Client: The target is a Sel1 repeat-containing protein from Streptosporangiales: MGVERDEAKSEALLGEAVKSGLPTACGLFADRLSKQGNFEEARRYYQIAAEGGFTEAMPLLAKWYRDGIGGPPDKVQALRWLLKLIDFGDNSRWREIMSLARSMSDEEIREATRLVDRADEADFLIQKAKR

The starting binder is a nanobody: QVKLEESGGGLVQAGGSLRLSCAASGRTSSIDLMGWFRQTPGKERELVAAINGYGGSTHYADSVKGRFTISRDNAKSTVYLQMNSLKPEDTAVYYCAAYDLYSDYDYWGPGTQVTVSS

Predicted structure:
């Protein structure tokens, strides 16, 4: 009666929210996929969640793109999501940003900054990475 | 804090086998994902195999499917990579990695050399 019905209603509500593209629901669904070992699908739904502003997915995505978890490595996407966190007030990622940027070409850095509307910061980042 | 230590690397002839171990110590209860990466000089690290800390689900790079098996001993906080049918192109430094997705920390071992001679 209670627990089994509540779980079925909760799963149905999550499924509807995921179909609607709700960022938090996509993040929760990606967590479930990850626990099942479905890393490819999990990265896809974490990406949807992050694009919708679900900030909890952004640090995880940066690592998965950097390391090639759930798909090919992509340093541009990795840097994109670290930089996007600054828009949400998370300034704790600068060590990670610099470490990643040191391994990237100037053009990769420019593309990542463009993706998050920070193109005017590209030259600063490039010069700091050369330091 | 989590500390990782790899062992089991060495020199082996093509077609041979090696078993890598990664012992995790410290606050290991927060680790969600562990995996093996490999790197050759001048190239990027690449994921070889990963294992989910919760359900034991696994993932493999296409280049090692059917030859390598990742496994886990939860009681000892140890992850293994059984490498069979080794090829010269498997020669690399192999790194163990662990991910704490809640705290956004990742941990890496110092690496162990695997050399496959023909």
């Amino acid at each position: 009666m209670g627990v089994e019905r509540d779980e079925a209603k909760s799963e149905a509500l999550l499924g509807e929210a995921v179909k609607s593209g709700l960022p938090t629901a996509c993040g929760l669904f990606a967590d479930r996929l990850s626990k099942q070992g479905n890393f490819e699908e999990a990265r896809r739904y974490y990406q949807i969640a992050a694009e919708g502003g679900f900030t909890e997915a952004m640090p995880l995505l940066a690592k998965w793109y950097r390391d090639g978890i759930g798909g090919p490595p992509d340093k541009v996407q990795a840097l994109r999501w670290l930089l996007k966190l600054i828009d949400f007030g998370d300034n704790s990622r600068w060590r990670e940003i610099m470490s990643l940027a040191r391994s990237m070409s100037d053009e990769e850095i420019r593309e990542a900054t463009r993706l998050v509307d920070r193109a005017d910061e590209a030259d600063f980042l490039i010069q700091k990475a050369k330091r | 804090q989590v500390k990782l230590e790899e062992s089991g690397g060495g020199l082996v002839q093509a077609g041979g086998s090696l078993r890598l171990s990664c012992a995790a110590s410290g606050r290991t209860s927060s680790i969600d994902l562990m995996g093996w990466f490999r790197q050759t000089p001048g190239k990027e690290r690449e994921l070889v195999a990963a294992i989910n800390g919760y359900g034991g689900s696994t993932h493999y790079a296409d280049s090692v499917k059917g030859r390598f098996t990742i496994s886990r001993d939860n009681a000892k906080s140890t992850v293994y990579l059984q490498m069979n049918s080794l090829k010269p192109e498997d020669t690399a430094v192999y790194y163990c990695a662990a991910y704490d997705l809640y705290s956004d920390y990742d941990y890496w071992g110092p690496g162990t050399q695997v050399t496959v001679s023909s």

Where do they meet?

Consultant: On a largely helical surface. The target's Phe39 and Ile69 form a hydrophobic patch, with Ser34, Lys35 and Gln36 facing the binder's CDR2. CDR3 meets the target's Leu60 and its charged Lys63, Arg66, Asp67 and Arg93, while framework residues reach its Asp67 and Lys75. Numbering runs sequentially along each chain, rather than by an antibody scheme. All structures and binding changes here are computed, not measured.

Client: What does D106A do? The binder's Asp106, in CDR3, forms salt bridges with the target's Lys63 and Arg66, but lies near its Asp67.

Consultant: It is predicted to be damaging, so the start remains the working design. No reliable pose emerges. The lost attraction to the basic side chains probably outweighs any relief from repulsion by Asp67.

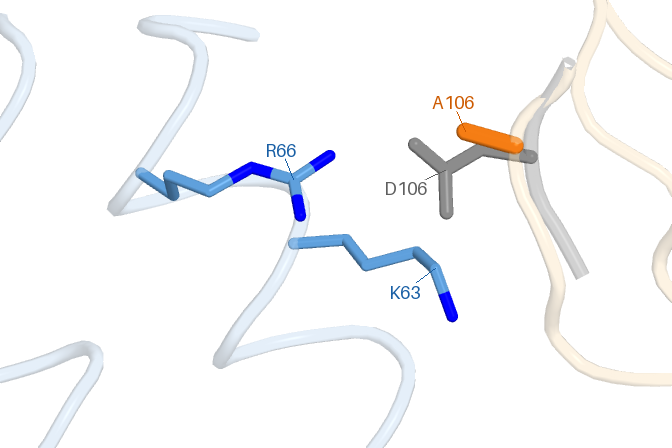
D106A on the earlier pose beside the target's Lys63 and Arg66, with the old side chain gray, the new one orange and target residues blue. Dashes in these pictures mark polar contacts in a single prediction; the text counts only contacts that most of the models share.

Client: And Y54R? The binder's Tyr54, in CDR2, rests against the target's Lys35.

Consultant: Predicted affinity falls, and the edit is dropped. The pose is again uncertain, but replacing an aromatic ring with a positive charge beside a lysine plausibly introduces repulsion.

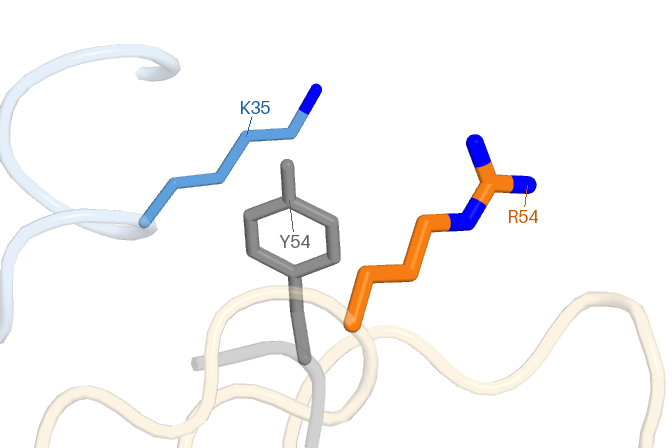
Y54R near the target's Lys35.

Client: What about L101K, where the CDR3 leucine touches the target's Leu60?

Consultant: It is computed to be favorable and enters the working design. Lys101 forms a salt bridge with the target's Asp31, which may more than repay the lost hydrophobic contact and a hydrogen bond lost from the binder's Asn52 to the Lys35 backbone.

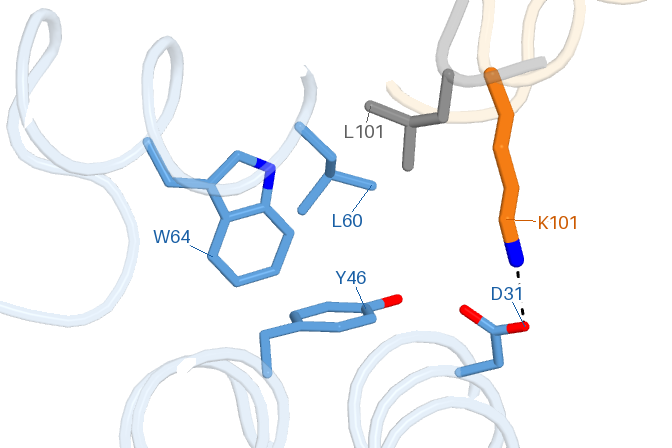
L101K with the target's Asp31, Tyr46, Leu60 and Trp64.

Client: How does A50I fare? Ala50, in CDR2, only grazes the target's Phe39.

Consultant: Predicted binding is much stronger, and the edit is kept alongside L101K. Ile50 sits firmly against Phe39. The larger, branched side chain probably fills space that alanine leaves empty, burying more of the aromatic ring.

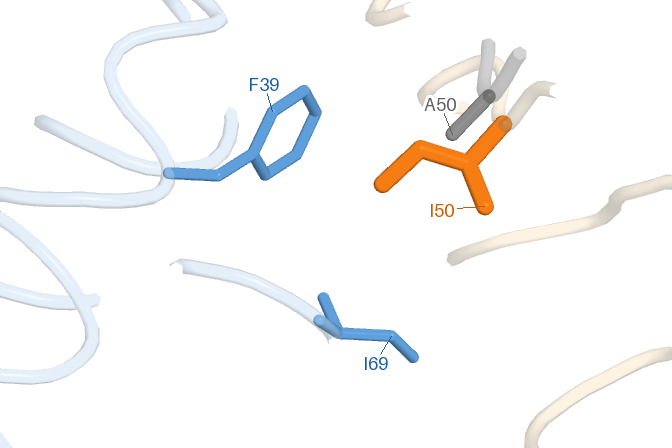
A50I beside the target's Phe39 and Ile69.

Client: Take S57G+D104E. Ser57, in CDR2, hydrogen-bonds to the backbone of the target's Lys35 and Gln36. Asp104, in CDR3, pairs with the target's Arg93, close to its Asp90.

Consultant: The pair is expected to enhance affinity, and both join the working design. Gly57 makes a backbone-to-backbone hydrogen bond with Lys35, and Glu104 keeps the Arg93 salt bridge without the close approach to Asp90. The binder's Ile50 also reaches the target's Ile69, and its Asn52 engages Ser34. Less repulsion or a better-seated CDR2 could explain it, but neither edit can be credited alone.

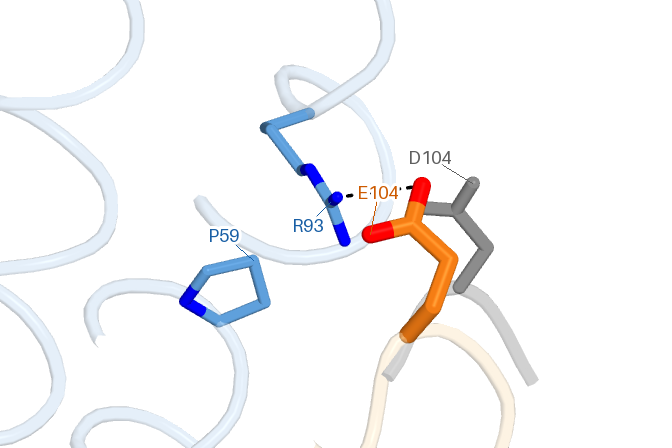
D104E with the target's Pro59 and Arg93.

Client: What happens with G56E+D106Q? Gly56, in CDR2, brushes the target's Lys35, while Asp106 lies against Lys63 and pairs with Arg66, near Asp67.

Consultant: Together they are computed to be unfavorable, and neither is kept. Glu56 finds no lasting partner. Gln106 still touches Lys63 and hydrogen-bonds to Arg66 and Asp67, but the salt bridge is gone, and the binder's Asn52 loses Ser34. A need for negative charge at 106 would fit D106A too, though G56E may share the blame.

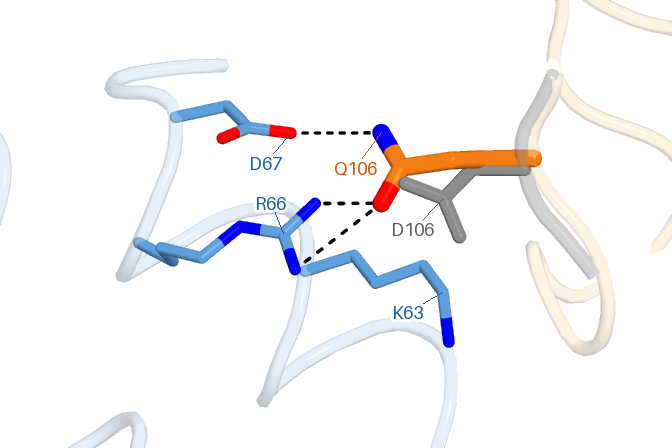
D106Q among the target's Lys63, Arg66 and Asp67.

Client: And E104Q, at the glutamate paired with the target's Arg93?

Consultant: It is predicted to be tolerated, without a gain, so Glu104 stays. Gln104 hydrogen-bonds to Arg93 and leans on the target's Pro59, while the binder's Ser103 loses a hydrogen bond to Trp64. The charge here seems dispensable.

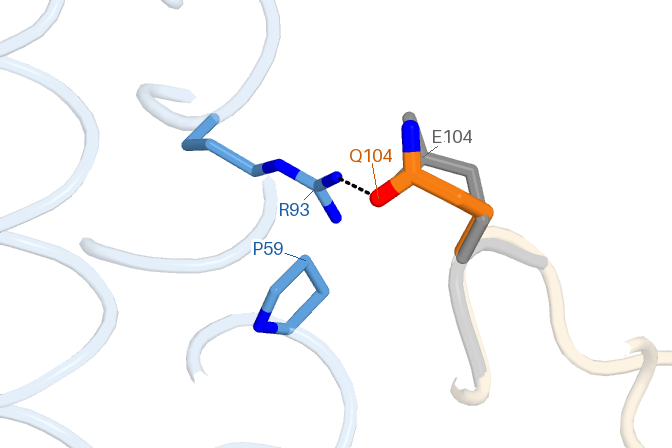
E104Q beside the target's Pro59 and Arg93.

Client: What about Y99A? This CDR3 tyrosine lies against the target's Lys63 and Ile69 and hydrogen-bonds to its Asp67.

Consultant: Predicted affinity falls sharply, and Tyr99 is retained. There is no dependable pose to inspect, but alanine can supply neither the ring's broad surface nor the hydroxyl, so it probably removes an anchor.

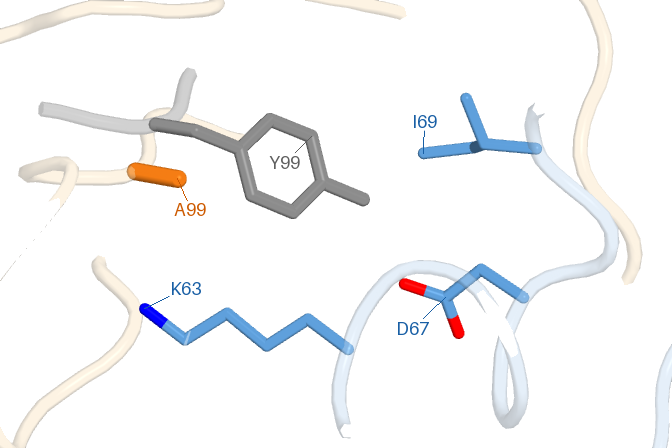
Y99A with the target's Lys63, Asp67 and Ile69.

Client: How about N52E? Asn52, in CDR2, hydrogen-bonds to the target's Ser34 and nestles against both it and Lys35.

Consultant: That is predicted to be severely damaging and is discarded. The binder takes a different pose, with Glu52 against the target's Leu22, Pro23 and Thr24, hydrogen-bonding to Thr24 and the Ala25 backbone. This suggests that the original spot suits a neutral amide better than an acid, despite the nearby lysine.

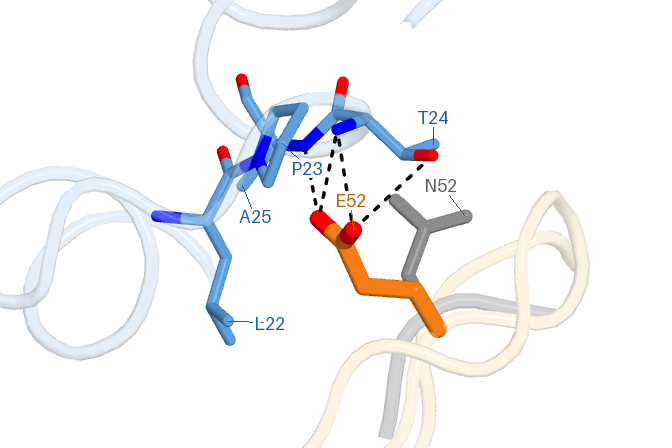
N52E near the target's Leu22, Pro23, Thr24 and Ala25, with the earlier binder overlaid.

Client: What does E104M do to the design, given Glu104's salt bridge with the target's Arg93?

Consultant: Predicted affinity is about level, and the working design stands. Met104 lies along the target's Pro59 and Arg93, and its backbone hydrogen-bonds to Lys63. Elsewhere, the binder's Lys101 regains an Asp31 salt bridge that is absent in the working design, while its Tyr102 loses contacts. As with glutamine, nonpolar contact may substitute for the charge pair.

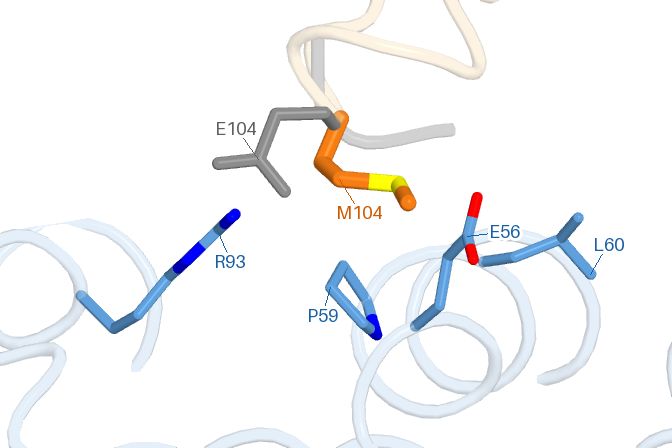
E104M with the target's Glu56, Pro59, Leu60 and Arg93.

Client: And N52D, at the asparagine touching the target's Ser34 and Lys35?

Consultant: It is expected to reduce affinity greatly, so Asn52 stays. The pose shifts here too, placing Asp52 against the target's Leu22 and Thr24, with a hydrogen bond to the latter's backbone. Aspartate is nearly the same size as asparagine, so the likely trouble with both acids is their charge or the missing hydrogen-bond donor.

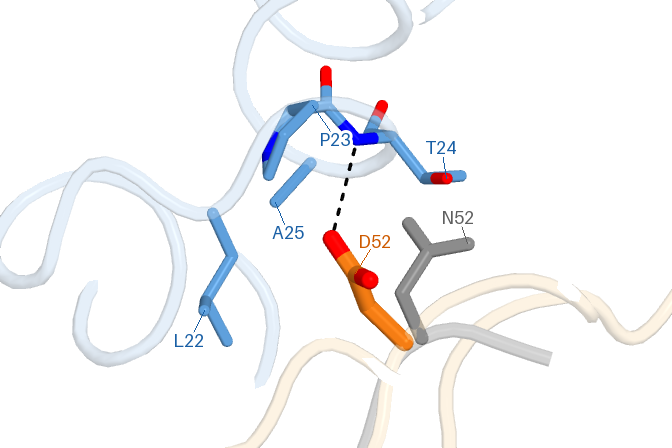
N52D near the target's Leu22, Pro23, Thr24 and Ala25, with the earlier binder overlaid.

Client: How does Y99L fare, replacing the tyrosine that contacts the target's Lys63, Asp67 and Ile69?

Consultant: Predicted binding is far weaker, and the edit is set aside. Leu99 only skims the target's Arg66, Asp67 and Ile69. The binder's Tyr102 loses Asp31 and Tyr46, although neighboring residues gain contacts. Taken with alanine, this suggests that hydrophobicity is not enough: the ring's reach, the hydroxyl or both matter.

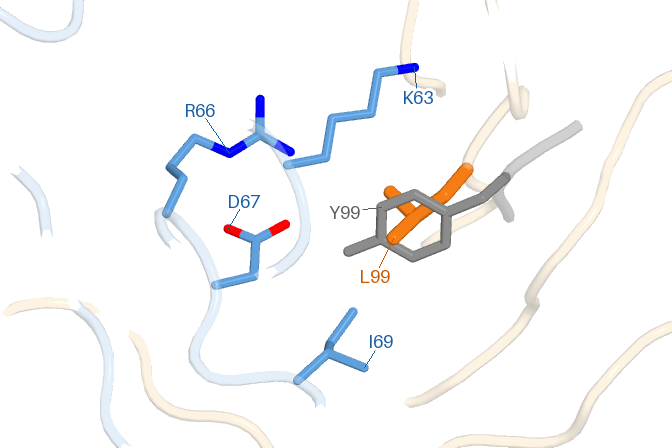
Y99L among the target's Lys63, Arg66, Asp67 and Ile69.

Client: Consider I50A+Y102D. Ile50 touches the target's Phe39 and Ile69. Tyr102, in CDR3, contacts its Asp31, Tyr46, Phe54 and Glu56, hydrogen-bonding to Asp31 and, backbone to backbone, to Leu60.

Consultant: The combination is computed to be unfavorable and is not adopted. Ala50 keeps Phe39 but loses Ile69, Asp102 has no stable contact, and the binder's Ser103 parts from Leu60 and Lys63. Undoing A50I could account for the loss. An acid near the target's Asp31 and Glu56 may also hurt, but its share is unknown.

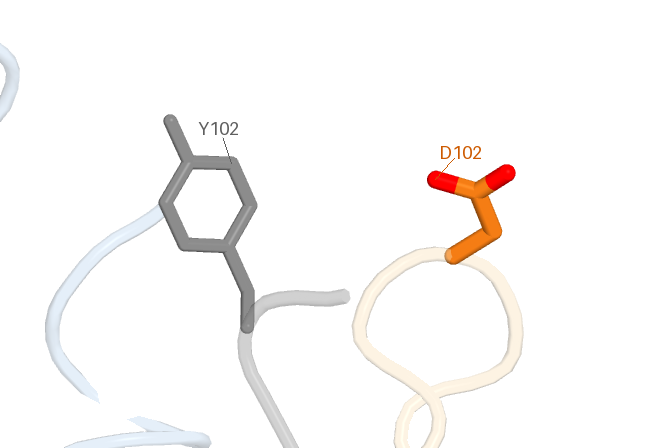
Y102D with the earlier binder overlaid and no target residue close enough to be drawn.

Client: What about G57Q, where the glycine's backbone hydrogen-bonds to that of the target's Lys35?

Consultant: It is predicted to be tolerated but no better, so Gly57 remains. Gln57 rests against the target's Gln36 and Gly37 instead, while the binder's Ile50 loses Ile69 and its Asn52 trades a hydrogen bond to Ser34 for one to the Lys35 backbone. The gains and losses apparently balance.

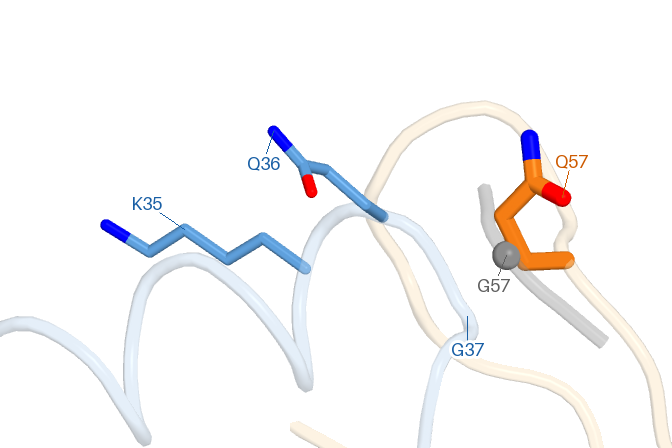
G57Q beside the target's Lys35, Gln36 and Gly37.

Client: And Y102H, changing the tyrosine that touches the target's Asp31, Tyr46, Phe54, Glu56 and Leu60?

Consultant: Predicted affinity hardly moves, and the working design keeps Tyr102. Yet His102 holds no persistent contact, and the binder's Ser103 loses its hydrogen bond to Trp64. The contacts don't explain this result; the tyrosine may contribute less than it appears to.

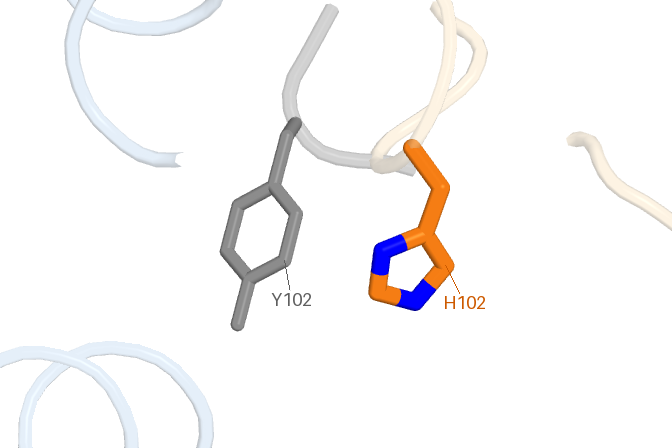
Y102H with the earlier binder overlaid and no target residue close enough to be drawn.

Client: What does L33I do? Leu33, in CDR1, sits against the target's Phe39 and Trp64.

Consultant: It is computed to be neutral and is not carried forward. Ile33 touches the same rings. The binder's Leu47 gains Ile69 and its Lys101 gains Asp31, while its Tyr102 loses Asp31 and Tyr46. Either aliphatic shape seems to fit.

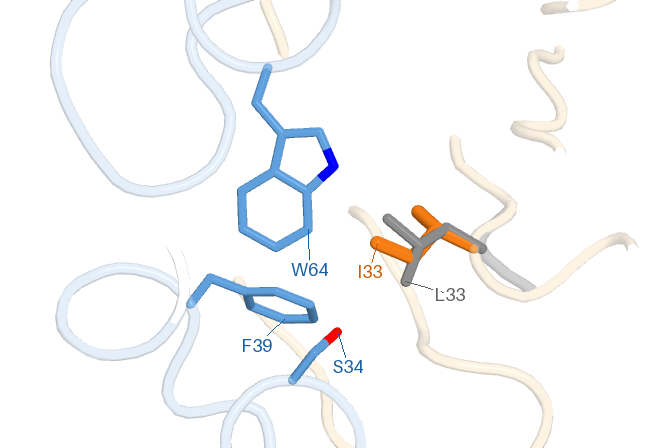
L33I with the target's Ser34, Phe39 and Trp64.

Client: Which design is best overall?

Consultant: The one carrying A50I+S57G+L101K+D104E. Its interface is confidently modelled, and its predicted binding is much stronger than the start's: QVKLEESGGGLVQAGGSLRLSCAASGRTSSIDLMGWFRQTPGKERELVAIINGYGGGTHYADSVKGRFTISRDNAKSTVYLQMNSLKPEDTAVYYCAAYDKYSEYDYWGPGTQVTVSS

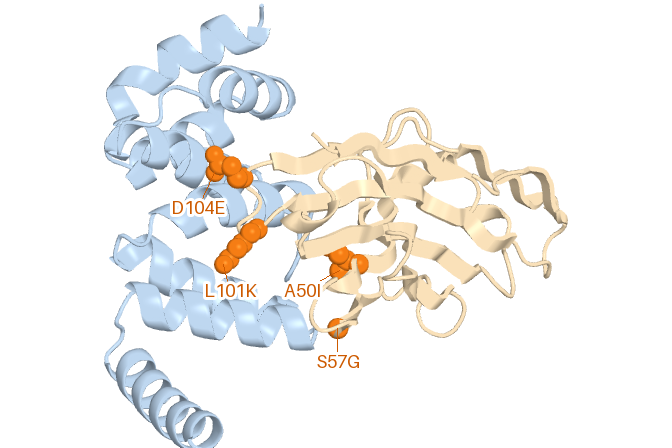
The whole final complex, with the target pale blue, the binder pale orange and the side chains that differ from the start as orange spheres.

Client: So what does this target want from a binder?

Consultant: The predictions favor covering the target's Phe39, Trp64 and Ile69 with aliphatic side chains: isoleucine rather than alanine at binder position 50, and leucine or isoleucine at 33. They favor tyrosine at 99, spanning the target's Lys63, Asp67 and Ile69, and neutral asparagine at 52, against its Ser34 and Lys35. Tyrosine at 54 suits Lys35, and aspartate at 106 suits Lys63 and Arg66. Lysine is preferred to leucine at 101, although its Asp31 salt bridge comes and goes and is absent from the final model.

Other binder positions look more forgiving: 57 accepts glycine or glutamine, 102 tyrosine or histidine, and 104 glutamate, glutamine or methionine. The predictions argue against acids at 52, arginine at 54, shrinking 50 or 99, and removing the negative charge at 106.